# An antibody Fv against a Mycoplasmoides acyl carrier protein homolog

The starting design was an antibody Fv, made of a heavy and a light variable domain, set against an acyl carrier protein homolog from Mycoplasmoides. All structures and binding effects described here were predicted by computation, and none was measured.

Target sequence: MQTHEILLKIKEIAKSKNFNLNLDEKTINQPLRELKIDSLDMFSIVVSLENEFGISFDDEKLMNLKNLADLVLEVKNLLAKKGV

Starting design: VH: QVQLVQSGGEVKKPGASVKVSCKASGYSSSRLLISWVRQAPGQGLEWMGWILPIFGYTNYEQKFQGRVTMTTDTSTGTAYMELRSLTSDDTAVYYCARGFQDVIIGRPTQAMDVWGQGTTVTVSS VL: DIQLTQSPDSLAVSLGERATINCKSSQSLYNSRYGRNALAWYQQKPGQPPKLLIYWNDERFSGVPDRFSGSGSGTDFTLTISSLQAEDVAVYYCQQYGVNSTTFGGGTKVDIK

Folding the sequences together gives this model.
């Protein structure tokens, strides 16, 4: 699955929770804390991604994510493993 | 089933600090929304703050801002609450509690379905 | 800050009769994202931690008897015990979670008359 497709899915999930994420280069590289998303809603976006893609994030990797670009990369990595 | 087991009661002098532990069994603590709530003798419930470790998020009640620190140790599944500069007004039972995992909205809420047994902290001269 | 005011402070009700506890919020607790009011109710007996009864104002938590119900909306909420049992003697608390922080009401002590 392409990076762009994953970003669009994140945007769709966020919009369903009343957040309109801008997917430009600056925003995807911003620290997660600066995205102005409620911390509980950020967690729910992550859980929605797990359900949507049928993947399970490693909690330690989630704790070390810096930005949305890192999240997208981890989704890609997990999808590649799932496709074995 | 999730269980929350807290550290034992403590007696402290004014000006000291206390650090209460809360160990979650059967779950990764990084995904638990852990709230800390205290109750002074004969008084109501007072929310102190919560921690959601997975993104390093904390939220402290304004009254405790600057005096409280909430942390986790994910390797042991343990949450901690440290309260500094104690006074006699801090004498209370301190509870940790898990945010209810709400299937209707698909995330934890600040409603609290699992509670620790409580830790009595007594602050006396 | 959202403040909760419970009334009455104490209540004595005959066994088998209806008990009504009120909770008023300083701000609306309606969450438009979920179409629900972000209010919970707890029961606490001496020497025990609180026990969740009701969440989202009117959703009964698992294992809670159907004599417990929540109602109201916006700023005015009610916990009703339709037929008070001896085991319902406790202090009851409301809790708001309409924002990221949370607040408890002052509590209502329920006794048998």
């Amino acid at each position: 699955m392409q990076t762009h497709e994953i970003l669009l899915k994140i945007k769709e999930i966020a919009k369903s929770k009343n957040f309109n994420l801008n997917l430009d280069e600056k925003t995807i590289n911003q620290p997660l804390r600066e995205l102005k998303i409620d911390s509980l809603d950020m967690f729910s976006i992550v859980v929605s991604l797990e359900n949507e893609f049928g993947i399970s994030f490693d909690d330690e990797k989630l704790m070390n994510l810096k930005n949305l670009a890192d999240l997208v990369l981890e989704v890609k990595n997990l999808l590649a493993k799932k496709g074995v | 089933q999730v269980q929350l087991v807290q550290s034992g009661g403590e007696v402290k002098k004014p000006g000291a600090s206390v650090k209460v532990s809360c160990k979650a069994s059967g779950y990764s603590s990084s995904r638990l929304l852990i709230s800390w709530v205290r109750q002074a003798p004969g008084q109501g419930l007072e929310w102190m703050g919560w921690i959601l470790p997975i993104f390093g998020y904390t939220n402290y009640e304004q009254k405790f801002q600057g005096r409280v620190t909430m942390t986790t140790d994910t390797s042991t599944g343990t949450a901690y609450m440290e309260l500094r500069s104690l006074t006699s007004d801090d004498t209370a039972v301190y509870y940790c509690a898990r945010g209810f995992q709400d299937v209707i909205i698909g995330r934890p809420t600040q409603a609290m379905d699992v509670w620790g047994q409580g830790t009595t902290v007594t602050v006396s001269s | 800050d959202i403040q909760l005011t419970q009334s009455p402070d104490s209540l004595a009700v005959s066994l088998g009769e209806r008990a009504t506890i009120n909770c008023k919020s300083s701000q609306s607790l309606y969450n438009s994202r979920y179409g629900r009011n972000a209010l919970a109710w707890y029961q606490q007996k001496p020497g025990q931690p609180p026990k969740l009864l009701i969440y989202w104002n009117d959703e009964r938590f698992s294992g809670v008897p159907d004599r417990f119900s929540g109602s109201g909306s916006g700023t005015d909420f009610t916990l009703t015990i339709s037929s008070l049992q001896a085991e319902d003697v406790a202090v009851y608390y409301c809790q708001q979670y309409g924002v990221n922080s949370t607040t408890f009401g002052g509590g209502t002590k329920v006794d048998i008359k």

Binder residues carry H: or L: for the heavy or light chain, and target residues have no prefix. Numbering runs sequentially along each chain, without a standard antibody scheme.

The heavy chain lay across the target helix bearing L40 and F43. H:L52, H:I54, H:F55 and H:P108 surrounded F43, while H:L33, H:R107 and H:Q110 met L40. H:R31 formed salt bridges with E50 and D59, and both H:R107 and L:R33 paired with D41. Each variant was built on, and compared with, the best design up to that point, called the reference.

## CDR-H3 and CDR-H2 along the central helix

H:R107H was predicted to destabilize the complex. This CDR-H3 arginine had rested against L40 and S44 while forming its salt bridge with D41. Histidine is shorter and mostly uncharged, but the variant could not be placed reliably on the target, so its contacts offered no explanation. Arginine stayed.

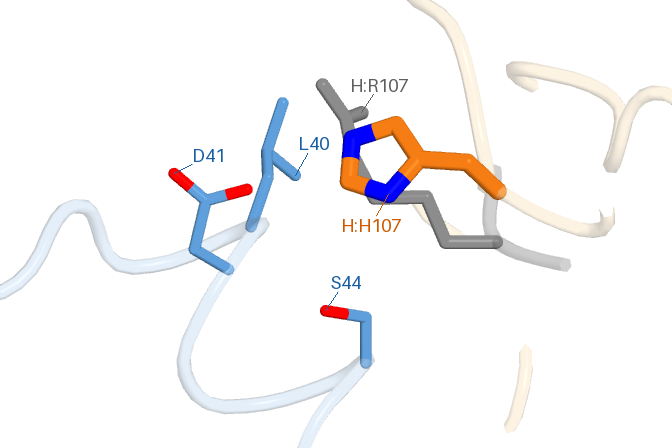
H:R107H laid onto the earlier design's pose near L40, D41 and S44, with the old side chain gray, the new one orange and target residues blue. Each close-up shows one of several predicted models, with close polar atoms joined by dashes; some don't hold up in repeat predictions, and the text doesn't count them.

H:Y57D, in CDR-H2, was predicted to bind better and became the reference. Tyrosine had leaned on target R33 and S39. Aspartate gave up R33 but hydrogen-bonded to S39, suggesting that a compact acceptor suited the serine hydroxyl better than a bulky ring. Nearby contacts also shifted: H:L52 traded F43 for S39 and L40, and H:I54 reached D59.

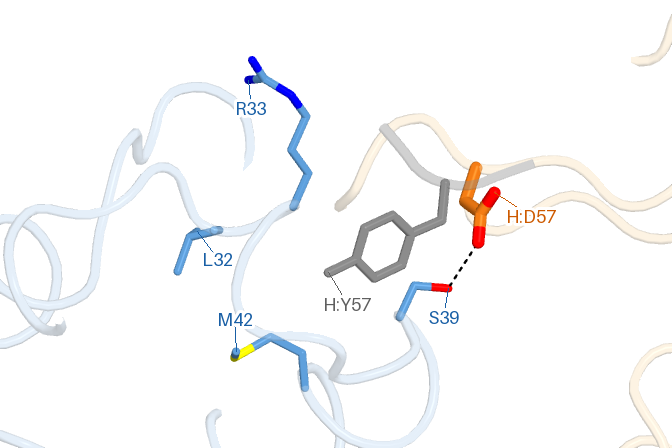
H:Y57D with target L32, R33, S39 and M42.

H:Q101F left predicted binding essentially unchanged. The CDR-H3 glutamine had only grazed F43, whereas phenylalanine packed against it. That extra nonpolar contact brought no clear benefit here, and the edit was set aside.

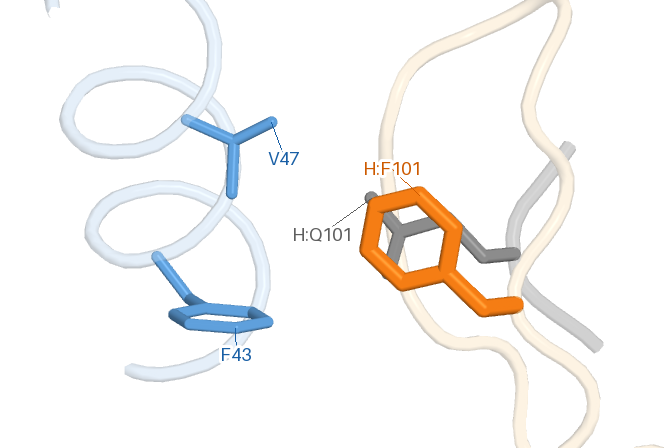
H:Q101F with target F43 and V47.

H:L52F was computed to be favorable and was carried forward. Leucine in this CDR-H2 position had touched S39 and L40, and phenylalanine held on to these while extending to F43. The larger, flat side chain probably covered the helix's hydrophobic face more completely.

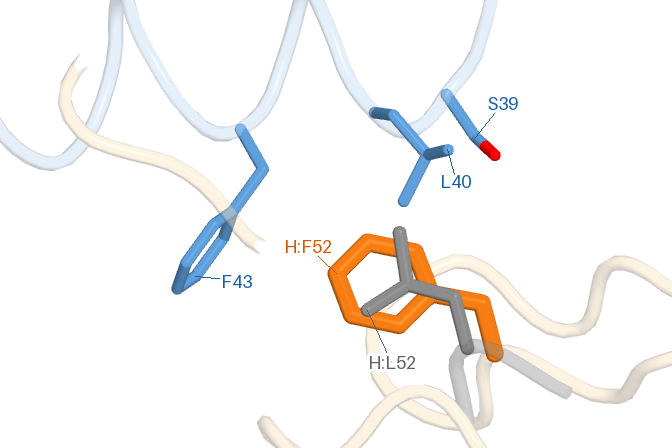
H:L52F with target S39, L40 and F43.

## CDR-H3 beside K17 and S44

Together, H:Q101F + H:G106E were predicted to stabilize the complex, giving a new reference. H:F101 lay against F43 and V47, where glutamine had made no lasting contact. Glycine at H:106 had only brushed S44 and V47, but glutamate formed a salt bridge with K17 and hydrogen-bonded to S48, with a backbone hydrogen bond to S44. H:R107 also gained a salt bridge with D38, and H:I54 reached M63.

The pair plausibly matched nonpolar and polar patches lying side by side. H:Q101F alone had been neutral, but that was before H:L52F, and H:G106E was never tried alone, so the credit could not be divided.

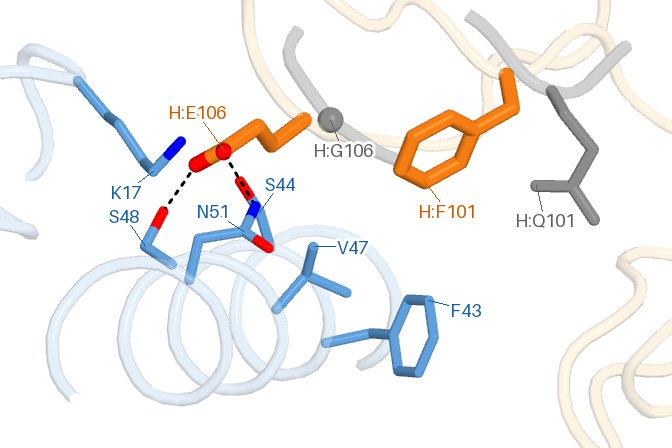
H:G106E + H:Q101F with target K17, F43, S44, V47, S48 and N51.

H:I105L was computed to be neutral and was not adopted. Isoleucine had made only glancing contact with K17 and S44, while leucine came with a backbone hydrogen bond to K17. Losing the H:I54 contact with M63 and the H:R107 salt bridge with D38 may have offset it.

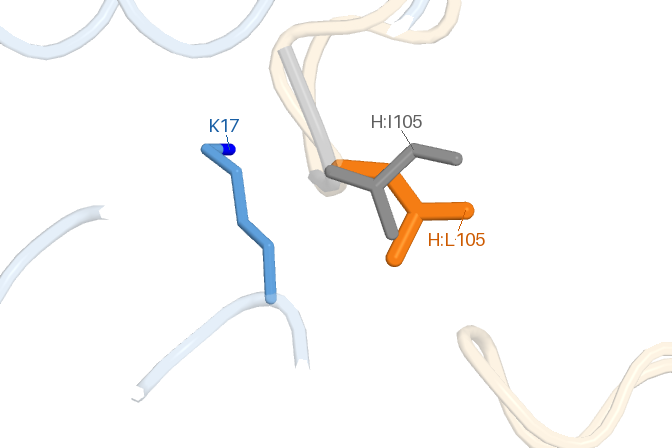
H:I105L with target K17.

## The loops around L40 and F43

H:S30L + H:L33Y + H:F52M + L:S32R was predicted to bind far worse, and the reference stood. Methionine at H:52 retained S39 and L40 but lost F43. H:Y33 met L40 as leucine had, although H:R107 no longer did. H:L30 lost serine's faint contact with D59, and L:32 stayed clear of the target before and after. H:L32 picked up F43, yet replacing the H:52 ring with a flexible chain was a plausible cost, though it could not be separated from the other edits.

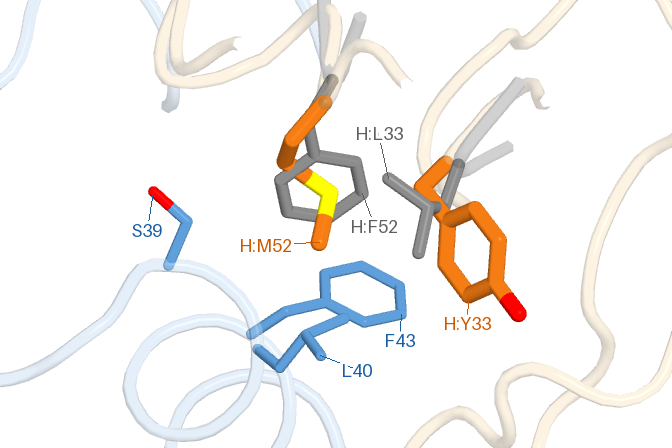
H:F52M + H:L33Y with target S39, L40 and F43.

No appreciable change in binding was predicted for H:I105L + H:P108L + L:G35Q + L:N100Y. H:L108 covered L40 and F43 as proline had and added a backbone hydrogen bond to S44, while H:L105 again bonded to K17. L:Y100 settled against D38, which asparagine had scarcely reached, and L:35 remained out of contact. Meanwhile H:E106 exchanged its K17 salt bridge for a backbone hydrogen bond and lost its bond to S44. Contacts seemed to have been redistributed more than improved, and the set was dropped.

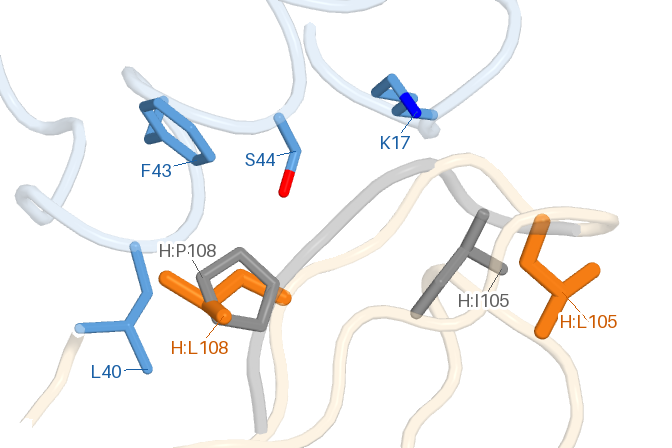
H:P108L + H:I105L with target K17, L40, F43 and S44.

H:L33R + H:F52P was computed to be strongly unfavorable and was discarded. Arginine in CDR-H1 abandoned leucine's contact with L40 and only skimmed F43. Proline at H:52 kept S39 but reached neither L40 nor F43. H:W50 and H:P53 took up some of that surface, while H:R31 and H:I54 lost packing against D59. Putting a charge and a small, backbone-constraining residue over the hydrophobic patch probably left it poorly covered.

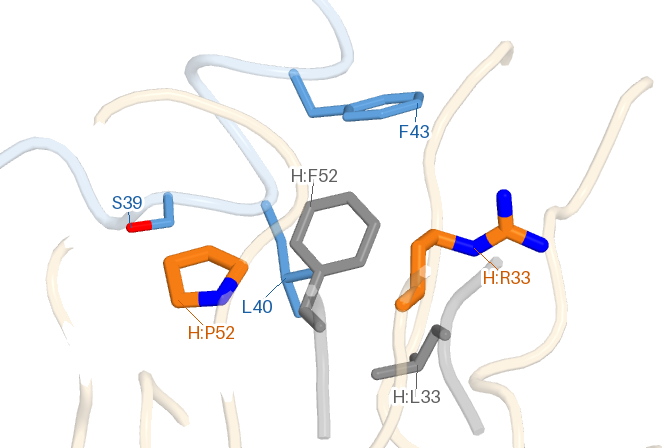
H:F52P + H:L33R with target S39, L40 and F43.

A large destabilization was predicted for H:R31E + H:P53R + H:I54W + H:F55I, so none of these edits was kept. H:R31 had paired with E50 and D59, packed against F43 and hydrogen-bonded to the F57 backbone. Glutamate made no lasting contact, as would be expected of a negative charge facing acidic residues.

In CDR-H2, H:R53 pressed on M63, which proline had hardly touched. H:W54 spread further than isoleucine, onto target L32, M42 and V46, and bonded to the L62 backbone. H:I55 left phenylalanine's place on M42 and F43 for target R33. The charge reversal was a likely contributor, though not isolated, and tryptophan's broad contact did not rescue the combination.

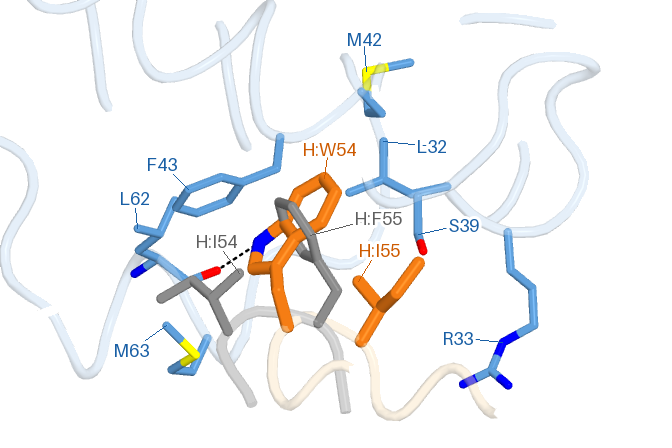
H:I54W + H:F55I with target L32, R33, S39, M42, F43, L62 and M63.

## The D38 and D41 edge

H:R107F was predicted to bind about as well as the reference, which was retained. Phenylalanine gave up arginine's salt bridges with D38 and D41 and its contact with S44, but packed against L40 and D41. Contacts with M63 and the H:E106 salt bridge with K17 also disappeared. A positive charge thus appeared dispensable at H:107, perhaps because the ring compensated by covering L40.

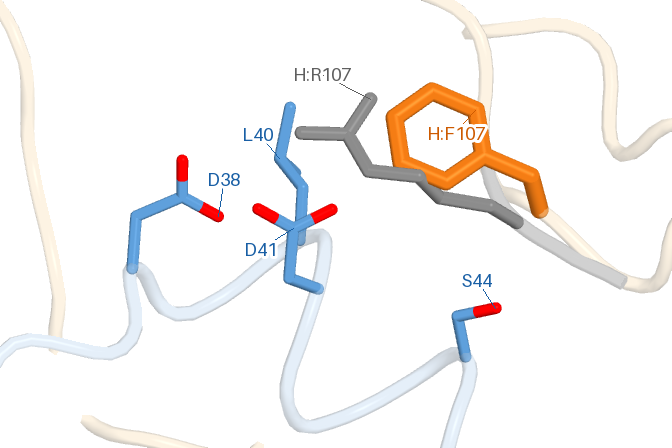
H:R107F with target D38, L40, D41 and S44.

L:R33Y, in CDR-L1, was computed to be neither favorable nor unfavorable and was left out. Arginine had touched F19 and paired with D41, whereas tyrosine rested on N18. L:N100 gained a hydrogen bond to D38, and H:E106 lost its salt bridge with K17. These charge pairs may have contributed little, as is common where water competes for them.

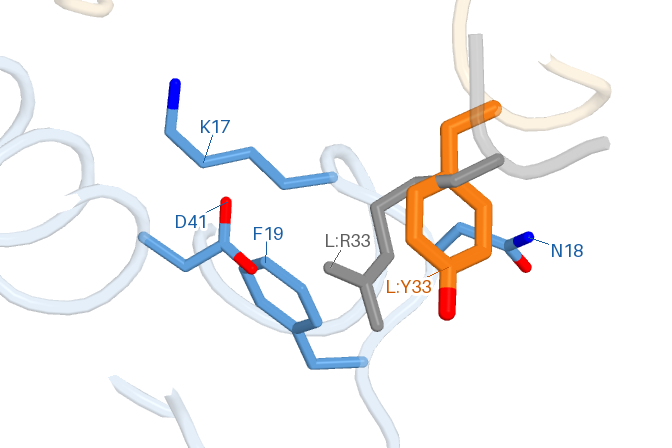
L:R33Y with target K17, N18, F19 and D41.

H:I105L + L:Y34F + L:N57A + L:N100K was predicted to bind better, and the whole set entered the reference. H:L105 made its backbone hydrogen bond to K17. Removing the L:Y34 hydroxyl removed a hydrogen bond to D41, leaving phenylalanine only just in contact. L:57 touched the target in neither form, and L:K100 lacked even asparagine's faint contact with D38. Since H:I105L alone had been neutral on the same reference, the light-chain edits probably played a part, but the contacts did not explain the gain.

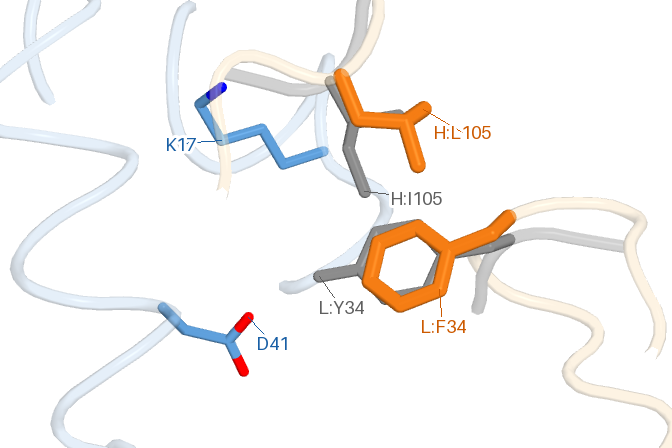
H:I105L + L:Y34F with target K17 and D41.

## Around S39 and D41

Predicted binding held steady with H:W50Q, and tryptophan was retained. Its ring, at the start of CDR-H2, had only brushed S39, and glutamine made no persistent contact. H:L105 gained a backbone hydrogen bond to S44. The position appeared to carry little of the interface.

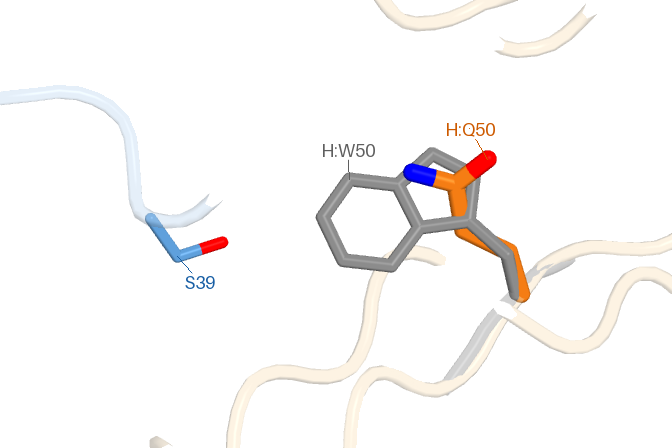
H:W50Q with target S39.

H:S30H + H:F52E was predicted to destabilize the complex severely and was rejected. Histidine lost serine's hydrogen bond to D59. Glutamate still touched S39 and F43 but lost L40, and it brought a carboxylate against a hydrophobic surface, where shedding water is costly. H:F101 also came off F43, H:R31 lost packing against D59, and H:L105 lost its bond to K17. Either edit could have contributed to this wider loosening.

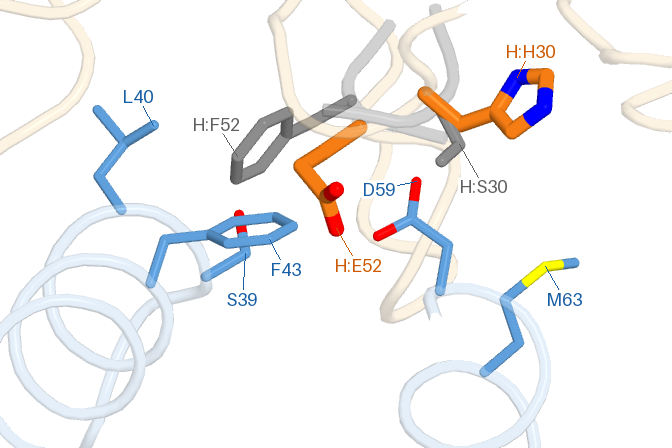
H:F52E + H:S30H with target S39, L40, F43, D59 and M63.

L:F34L was computed to make little difference and was not taken up. Phenylalanine had been at the limit of contact with D41, and leucine fell short of it. H:Q110 gained contact with L40 while H:R107 lost its D38 salt bridge. The ring seemed unnecessary at this peripheral position.

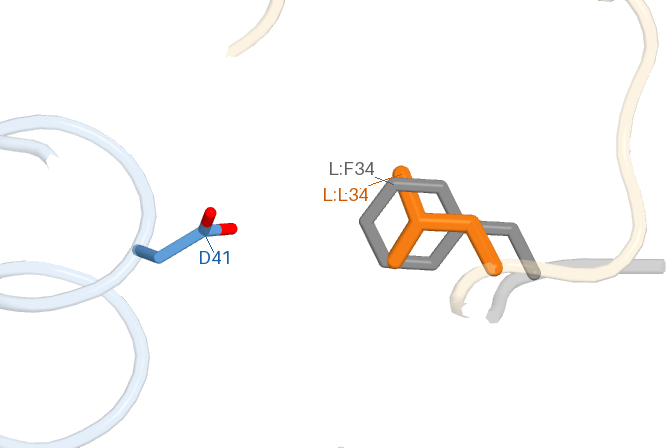
L:F34L with target D41.

H:R107K was predicted to bind worse, so arginine remained. Lysine preserved the salt bridge with D41 but lost D38 and the packing against L40 and S44. L:R33 also lost a hydrogen bond to the K17 backbone, and new packing by H:W50 and H:E106 did not make up the difference. Charge alone was evidently insufficient. Arginine and phenylalanine both laid a large side chain against L40, which may have mattered more. Lysine did not, and the smaller histidine may have been unable to.

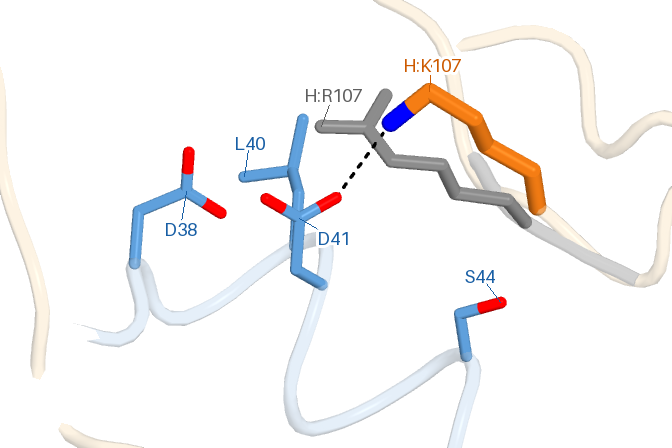
H:R107K with target D38, L40, D41 and S44.

## The whole interface

The best design overall carried H:L52F + H:Y57D + H:Q101F + H:I105L + H:G106E + L:Y34F + L:N57A + L:N100K. It was predicted to bind far better than the starting design, with a confidently modelled interface.

Final design: VH: QVQLVQSGGEVKKPGASVKVSCKASGYSSSRLLISWVRQAPGQGLEWMGWIFPIFGDTNYEQKFQGRVTMTTDTSTGTAYMELRSLTSDDTAVYYCARGFFDVILERPTQAMDVWGQGTTVTVSS VL: DIQLTQSPDSLAVSLGERATINCKSSQSLYNSRFGRNALAWYQQKPGQPPKLLIYWADERFSGVPDRFSGSGSGTDFTLTISSLQAEDVAVYYCQQYGVKSTTFGGGTKVDIK

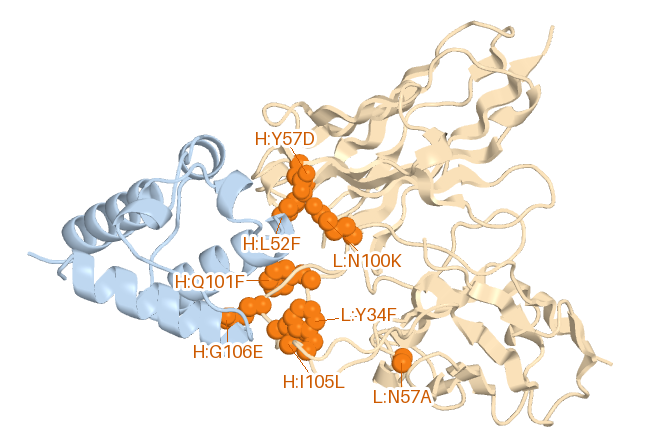
The whole final complex, with the target pale blue, the binder pale orange and side chains that differ from the start shown as orange spheres.

The predictions favored nonpolar cover over L40, F43 and their neighbors. Phenylalanine at H:52 was the clearest preference, with H:L33, H:I54, H:F55, H:F101 and H:P108 completing the surface. H:107 did best with a large side chain that reached L40, either arginine or phenylalanine.

Around that core, the favored design placed polar groups against specific partners: a short acceptor at H:57 for S39, arginine at H:31 for E50 and D59, and serine at H:30 for D59. Glutamate at H:106, favorable in company with H:F101, ended up hydrogen-bonded to S48 and N51. H:50, L:33 and L:34 tolerated the substitutions tried.

The predictions argued against histidine or lysine at H:107. They also disfavored combinations that replaced the H:52 ring with methionine, proline or glutamate, put a charge at H:33, or reversed the charge at H:31, although none of those edits was tried alone. Extra contacts did not reliably improve predicted binding, and the favored designs kept L40 and F43 covered while matching the polar residues around them.